The target was a PepSY domain-containing protein from Planctomycetota, possibly a single domain of it: MAAQKQEEKHPDHDKPVHPQMNGIVGEQVMHQLGQPSGLLRVQVRKLWEDRYRVNIFVGVDAACATVAHSYFLVVDGEGKIVASTPKITRKY

The starting antibody Fv, its residues marked VH or VL and numbered sequentially along each chain, was: VH: EVQLLESGGGLVQPGGSLRLSCAASGFISDRDYMNWVRQAPGKGLEWVSSIGQRLGFPYYADSLKGRFTISRDNSKNTLYLQMNSLRAEDTAVYYCARTDIDGKTIWGQGTLVTVSS VL: QSVLTQPPSASGTPGQRVTISCTGTSSDLGDDEYVSWYQQLPGTAPKLLIYGNSNRPSGVPNRFSGSKSGTSASLAISGLRSEDFADYYCGTHDSSWQEMVFGGGTRLEIK

Modelled complex:
């Protein structure tokens, strides 16, 4: 079973994007998930086109941070989450 | 063009409370963020709090969490900052700022808060 | 201490060019962060000069320019004028947390 080599080779950081869209995406994740105790950071990374990765970091401080939740998202042009893997469910 | 006007600043004793207002004229998109940024005399800019317009999710600087509350009244196009348990180090000019989806920022003129005995 | 590092001062003579630097860590000023620059004239509110690393809003003269490379950003001011005497701040938005992050500011003196 041959591994497919790196597929998304086009970094999206030089594209004209809406910088605040990451915040809107992260806000929606937190709205659906709820806010865990010890929340340190909601990291939102645009991957390509309309795809995002969101990592929810928790812990006492940055040295002890762990990723409590991680999502792969598809987002429309208005910033609405149209798909997530895994599905976002309210935990808090 | 959006314009922002802060009000509600003044002299207050330590331990007191004060509520700041920011009246916006012009259109505020639900993709915008409204912000409070302060500047102590002779110092730089310091972020205080933000609130997203779509979901109303508030964000606070760690050092101020629990003492300050950001809120909004969309029917009046107005942003608020409730400041409780004020301390001398909270003395600053408080600016209202709107950031749009592209990160473009409009600033108000600021309102002075002085916390002194 | 500021998350973003700027020189505390800079100076130049009328007509010349000056650059003001803004540096951070990869987490504060990396590929996912966009830089804005603000001008604050004495006794006034900040004013946006540059957003999205290099974009000028309407009404900002083209002698102001911004750039970003790696974890470093620069504001360049060409054709310096006496009215450019001000404090200049770089800033980012922490896209994950919606926090505005500012440099410590640079006081630009004009001979």
């Amino acid at each position: 079973m041959a591994a497919q080599k790196q597929e998304e080779k086009h970094p999206d950081h030089d594209k004209p994007v809406h910088p605040q869209m990451n915040g809107i995406v992260g806000e929606q994740v937190m709205h659906q998930l709820g806010q865990p105790s010890g929340l340190l950071r909601v990291q939102v990374r645009k991957l390509w086109e309309d795809r995002y990765r969101v990592n929810i970091f928790v812990g006492v401080d940055a040295a002890c941070a762990t990723v409590a939740h991680s999502y792969f998202l598809v987002v429309d042009g208005e910033g609405k989450i149209v798909a997530s893997t895994p599905k976002i469910t309210r935990k808090y | 063009e959006v314009q922002l006007l802060e009000s509600g600043g003044g002299l207050v004793q330590p331990g007191g409370s004060l509520r700041l207002s920011c009246a916006a004229s012009g259109f505020i998109s639900d993709r915008d963020y409204m912000n409070w940024v302060r500047q102590a005399p002779g110092k730089g800019l310091e972020w205080v709090s933000s609130i997203g317009q779509r979901l109303g999710f508030p964000y606070y600087a760690d050092s101020l969490k629990g003492r300050f509350t950001i809120s909004r009244d969309n029917s009046k196009n107005t942003l608020y900052l409730q400041m409780n348990s004020l301390r001398a180090e909270d003395t600053a000019v408080y600016y209202c700022a709107r950031t749009d989806i592209d990160g473009k920022t409009i600033w108000g003129q600021g309102t002075l808060v002085t916390v002194s005995s | 201490q500021s998350v973003l590092t700027q020189p505390p001062s800079a100076s130049g003579t009328p007509g010349q060019r000056v650059t003001i630097s803004c540096t951070g860590t990869s987490s504060d000023l990396g590929d996912d962060e966009y830089v804005s620059w603000y001008q604050q004239l004495p006794g006034t509110a900040p004013k946006l000069l540059i957003y999205g690393n290099s974009n000028r809003p309407s009404g900002v003269p083209n002698r102001f320019s911004g750039s970003k490379s790696g974890t470093s950003a620069s504001l360049a001011i060409s054709g310096l004028r006496s009215e450019d005497f001000a404090d200049y701040y770089c800033g980012t938005h922490d896209s994950s947390w919606q926090e505005m992050v500012f440099g410590g500011g640079t006081r630009l003196e004009i001979k």

All structures and binding effects described here came from prediction rather than measurement.

The first mutant carried VH Arg31→Leu in CDR-H1, where the arginine lay against Ile24 of a target helix. The change was predicted to be beneficial, and this mutant became the running best. Leucine kept the same contact, and a wholly nonpolar side chain was probably the better partner for isoleucine.

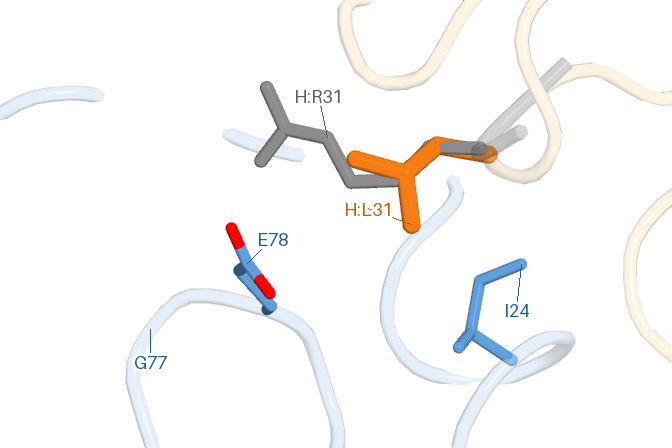
VH Arg31→Leu beside target Ile24, Gly77 and Glu78, with the old side chain gray, the new one orange and target residues blue. These views use one predicted model apiece and draw its polar contacts as dashes; the text counts only contacts that most of the models share.

VL Gln98→Thr altered a CDR-L3 residue that rested on target Gly23. The mutant ranked lower and was set aside. Threonine made no lasting contact, and the antibody shifted, bringing VL Trp97 against target Pro19 and Gln20. The shorter, branched side chain may have fitted this site poorly.

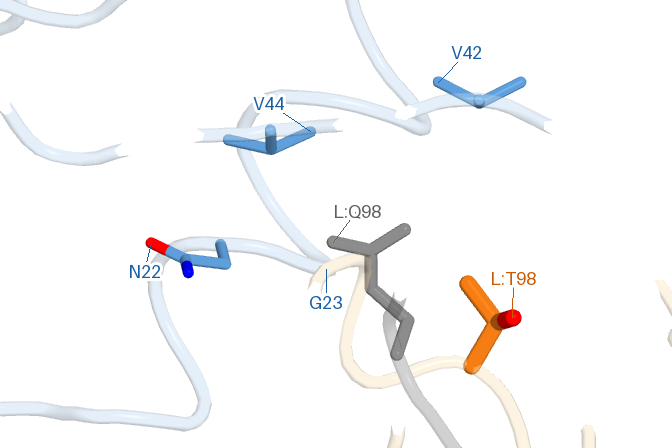
VL Gln98→Thr with target Asn22, Gly23, Val42 and Val44.

In CDR-H2, VH Gly52→Asp replaced a glycine that only grazed target Glu27. The calculation strongly disfavored it. No reliable binding arrangement emerged, so there were no new contacts to interpret. Plausibly, a side chain crowded this spot, and a carboxylate also repelled Glu27.

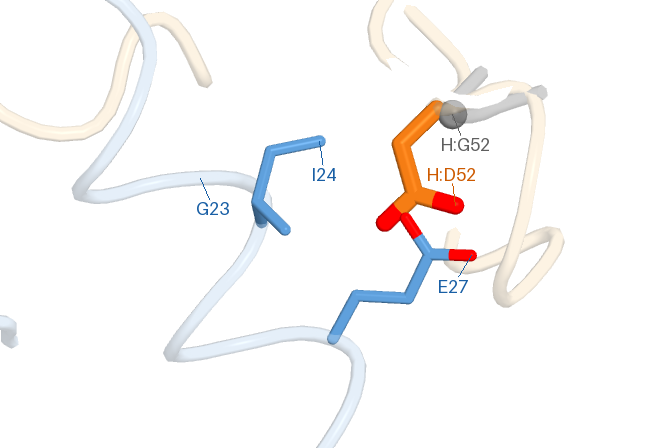
VH Gly52→Asp, overlaid on the earlier pose, near target Gly23, Ile24 and Glu27.

VH Tyr59→Ile changed another CDR-H2 residue at the fringe of target Glu27. It was predicted to be neutral and was not kept. Isoleucine had no persistent partner, while the VH Phe57 backbone gained a hydrogen bond to Glu27. The tyrosine apparently contributed little that could not be made up elsewhere.

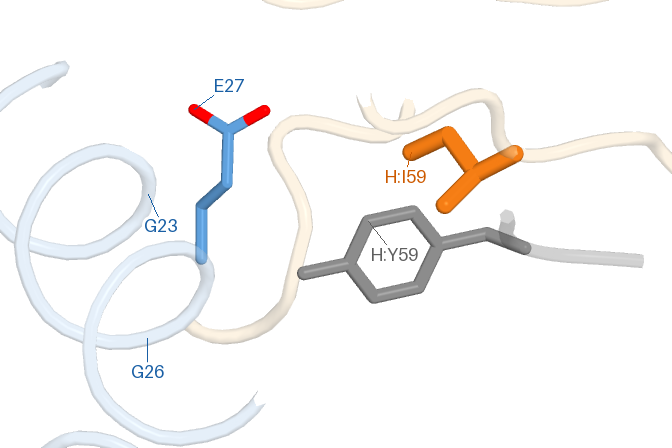
VH Tyr59→Ile with target Gly23, Gly26 and Glu27.

VH Leu55→Phe, in the same loop, replaced a leucine lying across Glu27, Gln28 and His31 of the target helix. Predicted binding was stronger, and the change joined the running best. Phenylalanine met the same residues, its flat ring probably covering them more fully. The antibody moved and VL Gln98 left target Gly23, suggesting that this contact was not essential.

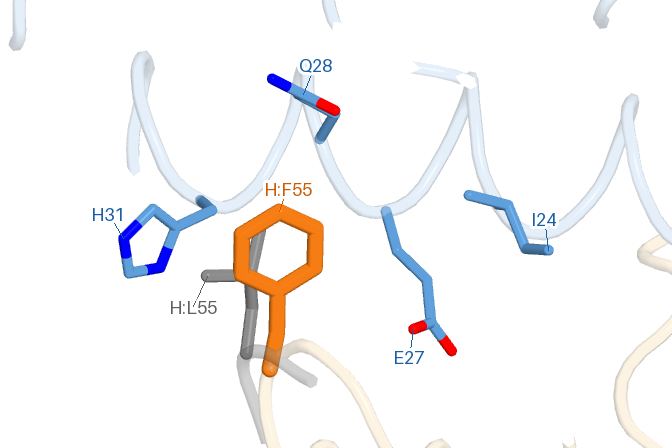
VH Leu55→Phe with target Ile24, Glu27, Gln28 and His31.

The next mutant combined VH Tyr33→Arg with the reversions VH Leu31→Arg and VH Phe55→Leu. On the target, the CDR-H1 tyrosine had touched Ile24 and hydrogen-bonded to Glu27, the leucine had contacted Ile24 and Glu78, and the phenylalanine had covered Glu27, Gln28 and His31. The combination ranked worse and was dropped. In a shifted pose, VH Arg31 formed a salt bridge with Glu78 and VH Leu55 kept the helix contacts, but VH Arg33 only brushed Gln20 and Gly23. Because two favorable changes were undone at once, the cost of losing the tyrosine could not be separated.

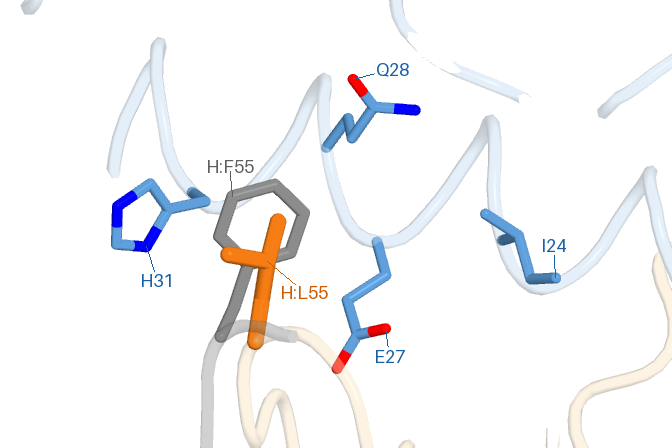
VH Phe55→Leu with target Ile24, Glu27, Gln28 and His31.

VH Phe55→His put a different ring over target Glu27, Gln28 and His31. The mutant ranked about level, so phenylalanine stayed. Histidine preserved the packing and added hydrogen bonds to Gln28 and His31. A flat ring seemed to be what mattered, with the new bonds perhaps just repaying the cost of taking polar atoms out of water.

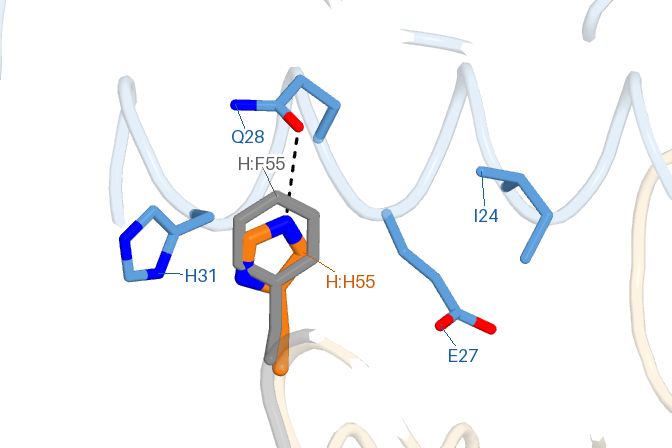
VH Phe55→His with target Ile24, Glu27, Gln28 and His31.

In CDR-H3, VH Asp102→His replaced an aspartate hydrogen-bonded to His18 in a target loop. This was predicted to be deleterious and was not retained. Histidine scarcely reached His18, the antibody shifted, and VH Tyr59 lost a hydrogen bond it had been making to target Glu27. The likely problem was giving up a polar contact without gaining close packing in its place.

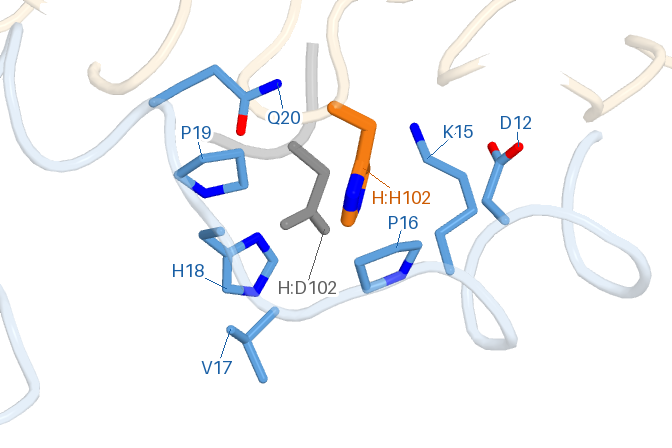
VH Asp102→His beside the target loop, including Val17, His18, Pro19 and Gln20.

VL Ser54→Lys changed a CDR-L2 serine with no regular target partner. Predicted binding was essentially unchanged, and serine remained. Lysine found no partner either, presumably leaving its charge in solvent.

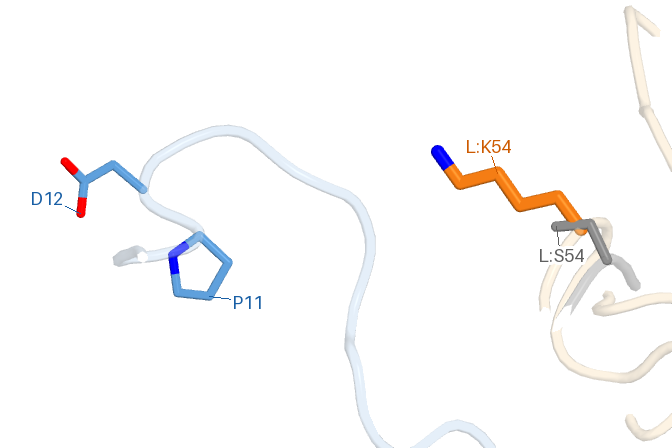
VL Ser54→Lys with target Pro11 and Asp12.

VH Tyr33→Asp, VH Ile101→Tyr and VH Asp102→Glu came together. The original tyrosine had engaged target Ile24 and Glu27, and the aspartate had bonded to His18. The CDR-H3 isoleucine had nestled against His18, Gln20 and Met21, sharing a backbone-to-backbone hydrogen bond with Gln20. This mutant ranked far lower and was discarded. As the pose moved, VH Asp33 only skimmed Gln20, VH Tyr101 retained just His18, and VH Glu102 lost steady contact. The grip on both helix and loop appeared to loosen, though no single change could be blamed.

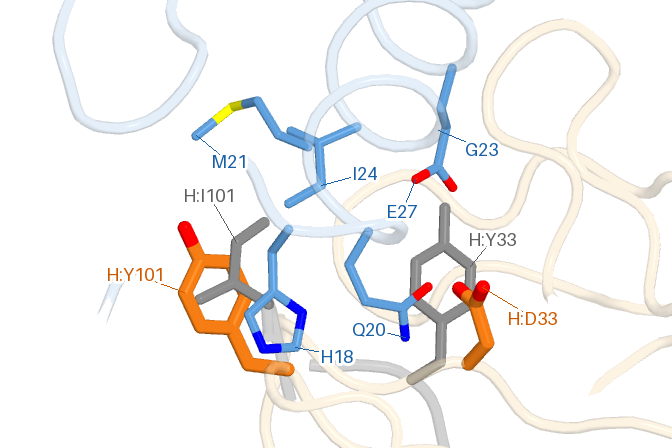
VH Ile101→Tyr and VH Tyr33→Asp with target His18, Gln20, Met21, Gly23, Ile24 and Glu27.

VH Phe57→Pro replaced a CDR-H2 ring seated on target Glu27, Met30 and His31. It was predicted to be severely deleterious and went no further. The complex could not be modelled with confidence. Proline offers no aromatic face, lacks a backbone NH and restricts loop shape, any of which could have mattered.

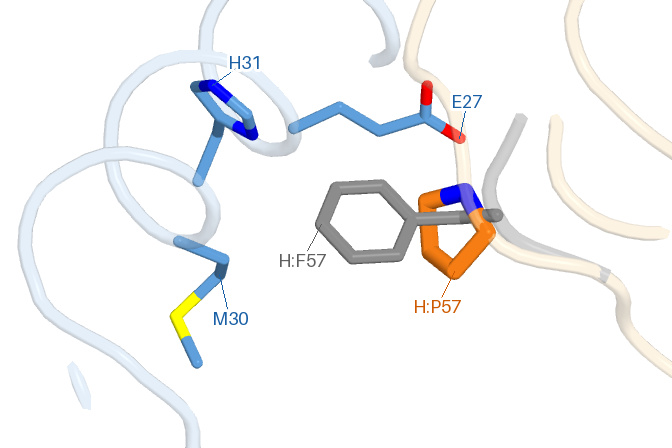
VH Phe57→Pro, overlaid on the earlier pose, with target Glu27, Met30 and His31.

VL His93→Arg and VL Ser96→Asp both lay in CDR-L3. The histidine made glancing contact with target Gln20, and the serine had no stable partner in the running best. The calculation favored the pair, and both were carried forward. VL Arg93 remained peripheral, whereas VL Asp96 formed salt bridges with Arg41 and Arg45 on a target strand. VH backbone groups also gained hydrogen bonds to Gln20. Charge pairing was the most evident explanation, although the aspartate was never tested alone.

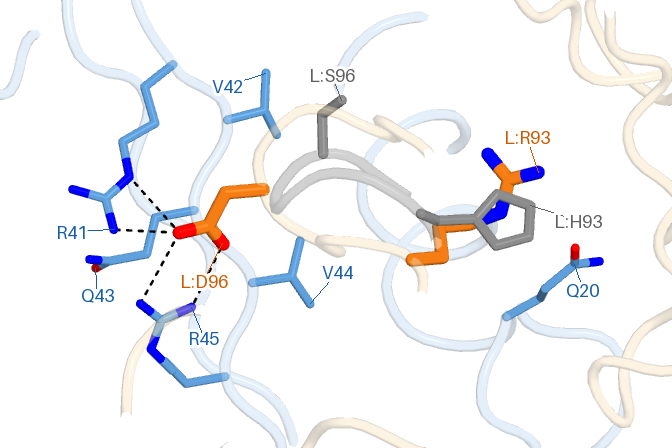
VL Ser96→Asp and VL His93→Arg with target Gln20 and the strand from Arg41 to Arg45.

Another mutant joined VH Pro58→Thr in CDR-H2, VH Asp102→Tyr in CDR-H3 and VL Glu33→Thr in CDR-L1. Of the old residues, only the aspartate had a steady contact, its hydrogen bond to target His18. The mutant ranked higher and became the running best. VH Tyr102 spread over target Val17, His18 and Pro19, while VH Thr58 stayed clear and VL Thr33 merely grazed Gln20. The antibody resettled, with VL Asp32 and VL Tyr34 hydrogen-bonding to the same loop. Broad packing, which histidine had not achieved here, may have outweighed the lost bond, but the threonines could also have contributed.

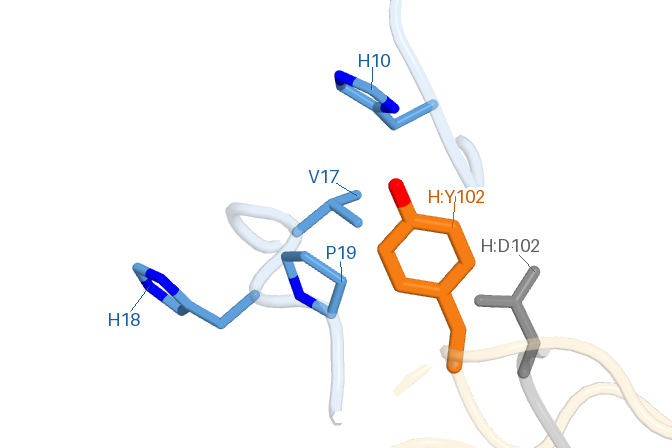
VH Asp102→Tyr with target His10, Val17, His18 and Pro19.

VH Tyr33→Trp was combined with VL Tyr51→Phe in the framework and VL Asn55→Asp in CDR-L2. The VH tyrosine had lain against target Gly23, Ile24 and Glu27, hydrogen-bonding to Glu27 and the Gly23 backbone. The VL residues had lightly touched target Asp12 and Lys15, respectively. The set was predicted to be neutral and was not adopted. Tryptophan kept the packing and the Glu27 bond but lost the bond to Gly23. Both new VL residues reached target Pro16, and VL Phe51 also met Asp14. Small gains and losses may have cancelled.

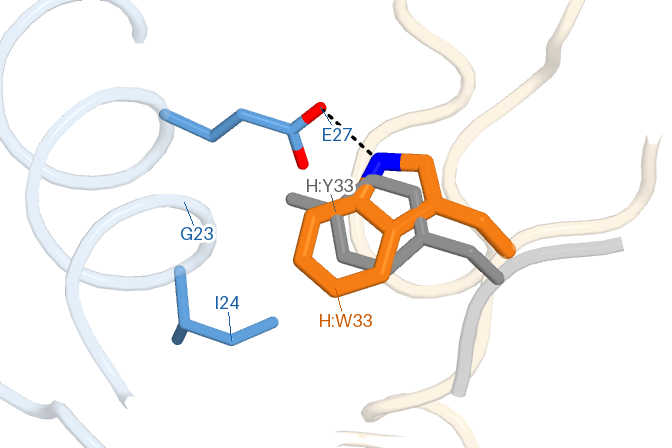
VH Tyr33→Trp with target Gly23, Ile24 and Glu27.

VH Gly52→Tyr was paired with VL Trp97→Leu. The glycine sat at the edge of target Glu27, and the CDR-L3 tryptophan covered Gln20, Asn22 and Gly23. Predicted binding was weaker, and neither change was kept. VH Tyr52 pressed on Glu27, VL Leu97 met Arg41 instead, and the displaced antibody lost the contacts of VH Leu31 with Ile24 and VH Arg54 with Gln28 and Glu78. Crowding at VH position 52, loss of the broad indole, or both could have been responsible.

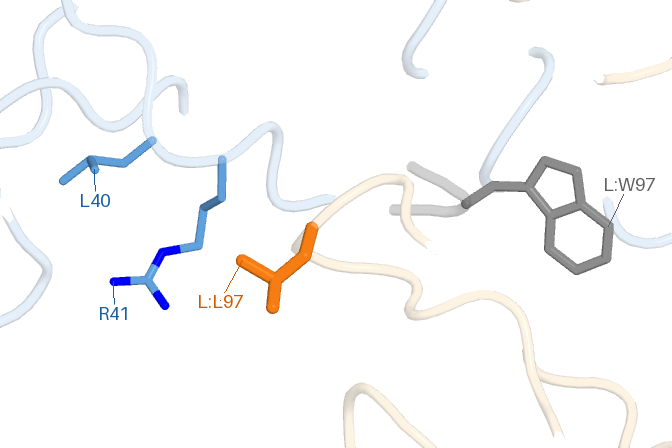
VL Trp97→Leu, with the earlier binder overlaid on the new pose, near target Leu40 and Arg41.

The best design overall carried VH Arg31→Leu, Leu55→Phe, Pro58→Thr and Asp102→Tyr, together with VL Glu33→Thr, His93→Arg and Ser96→Asp. It ranked far better than the start, and its interface was modelled with confidence.

Its sequence was: VH: EVQLLESGGGLVQPGGSLRLSCAASGFISDLDYMNWVRQAPGKGLEWVSSIGQRFGFTYYADSLKGRFTISRDNSKNTLYLQMNSLRAEDTAVYYCARTDIYGKTIWGQGTLVTVSS VL: QSVLTQPPSASGTPGQRVTISCTGTSSDLGDDTYVSWYQQLPGTAPKLLIYGNSNRPSGVPNRFSGSKSGTSASLAISGLRSEDFADYYCGTRDSDWQEMVFGGGTRLEIK

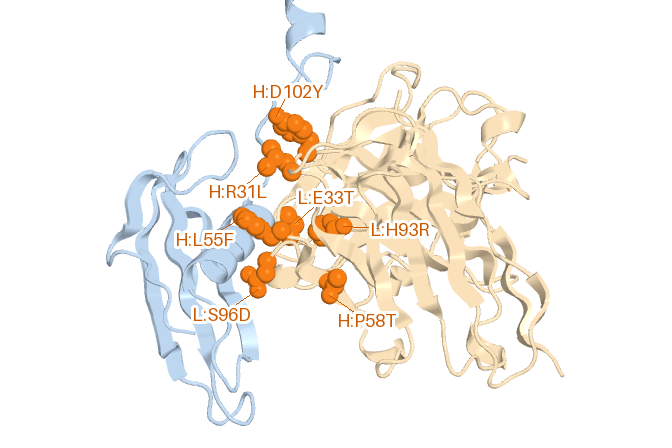
The final complex, with the target pale blue, the binder pale orange and side chains that differ from the start as orange spheres.

Against the target helix, the predictions favored nonpolar leucine at VH 31 beside Ile24, and an aromatic hydrogen-bond donor at VH 33 facing Glu27. They also favored rings over the stretch from Glu27 to His31: phenylalanine or histidine at VH 55, and phenylalanine at VH 57.

From target Val17 to Gly23, the preferred design used VH Ile101 for packing and a backbone bond to Gln20, with broad aromatic faces from VH Tyr102 and VL Trp97. An acidic residue at VL 96 complemented target Arg41. Support for these choices came from combined changes and was less direct.

The calculations argued against replacing VH Gly52, especially with an acid, and against proline at VH 57, histidine at VH 102 and threonine at VL 98. Combinations placing a charge at VH 33 were also disfavored, while the changes tried at VH 59 and VL 54 offered no predicted gain.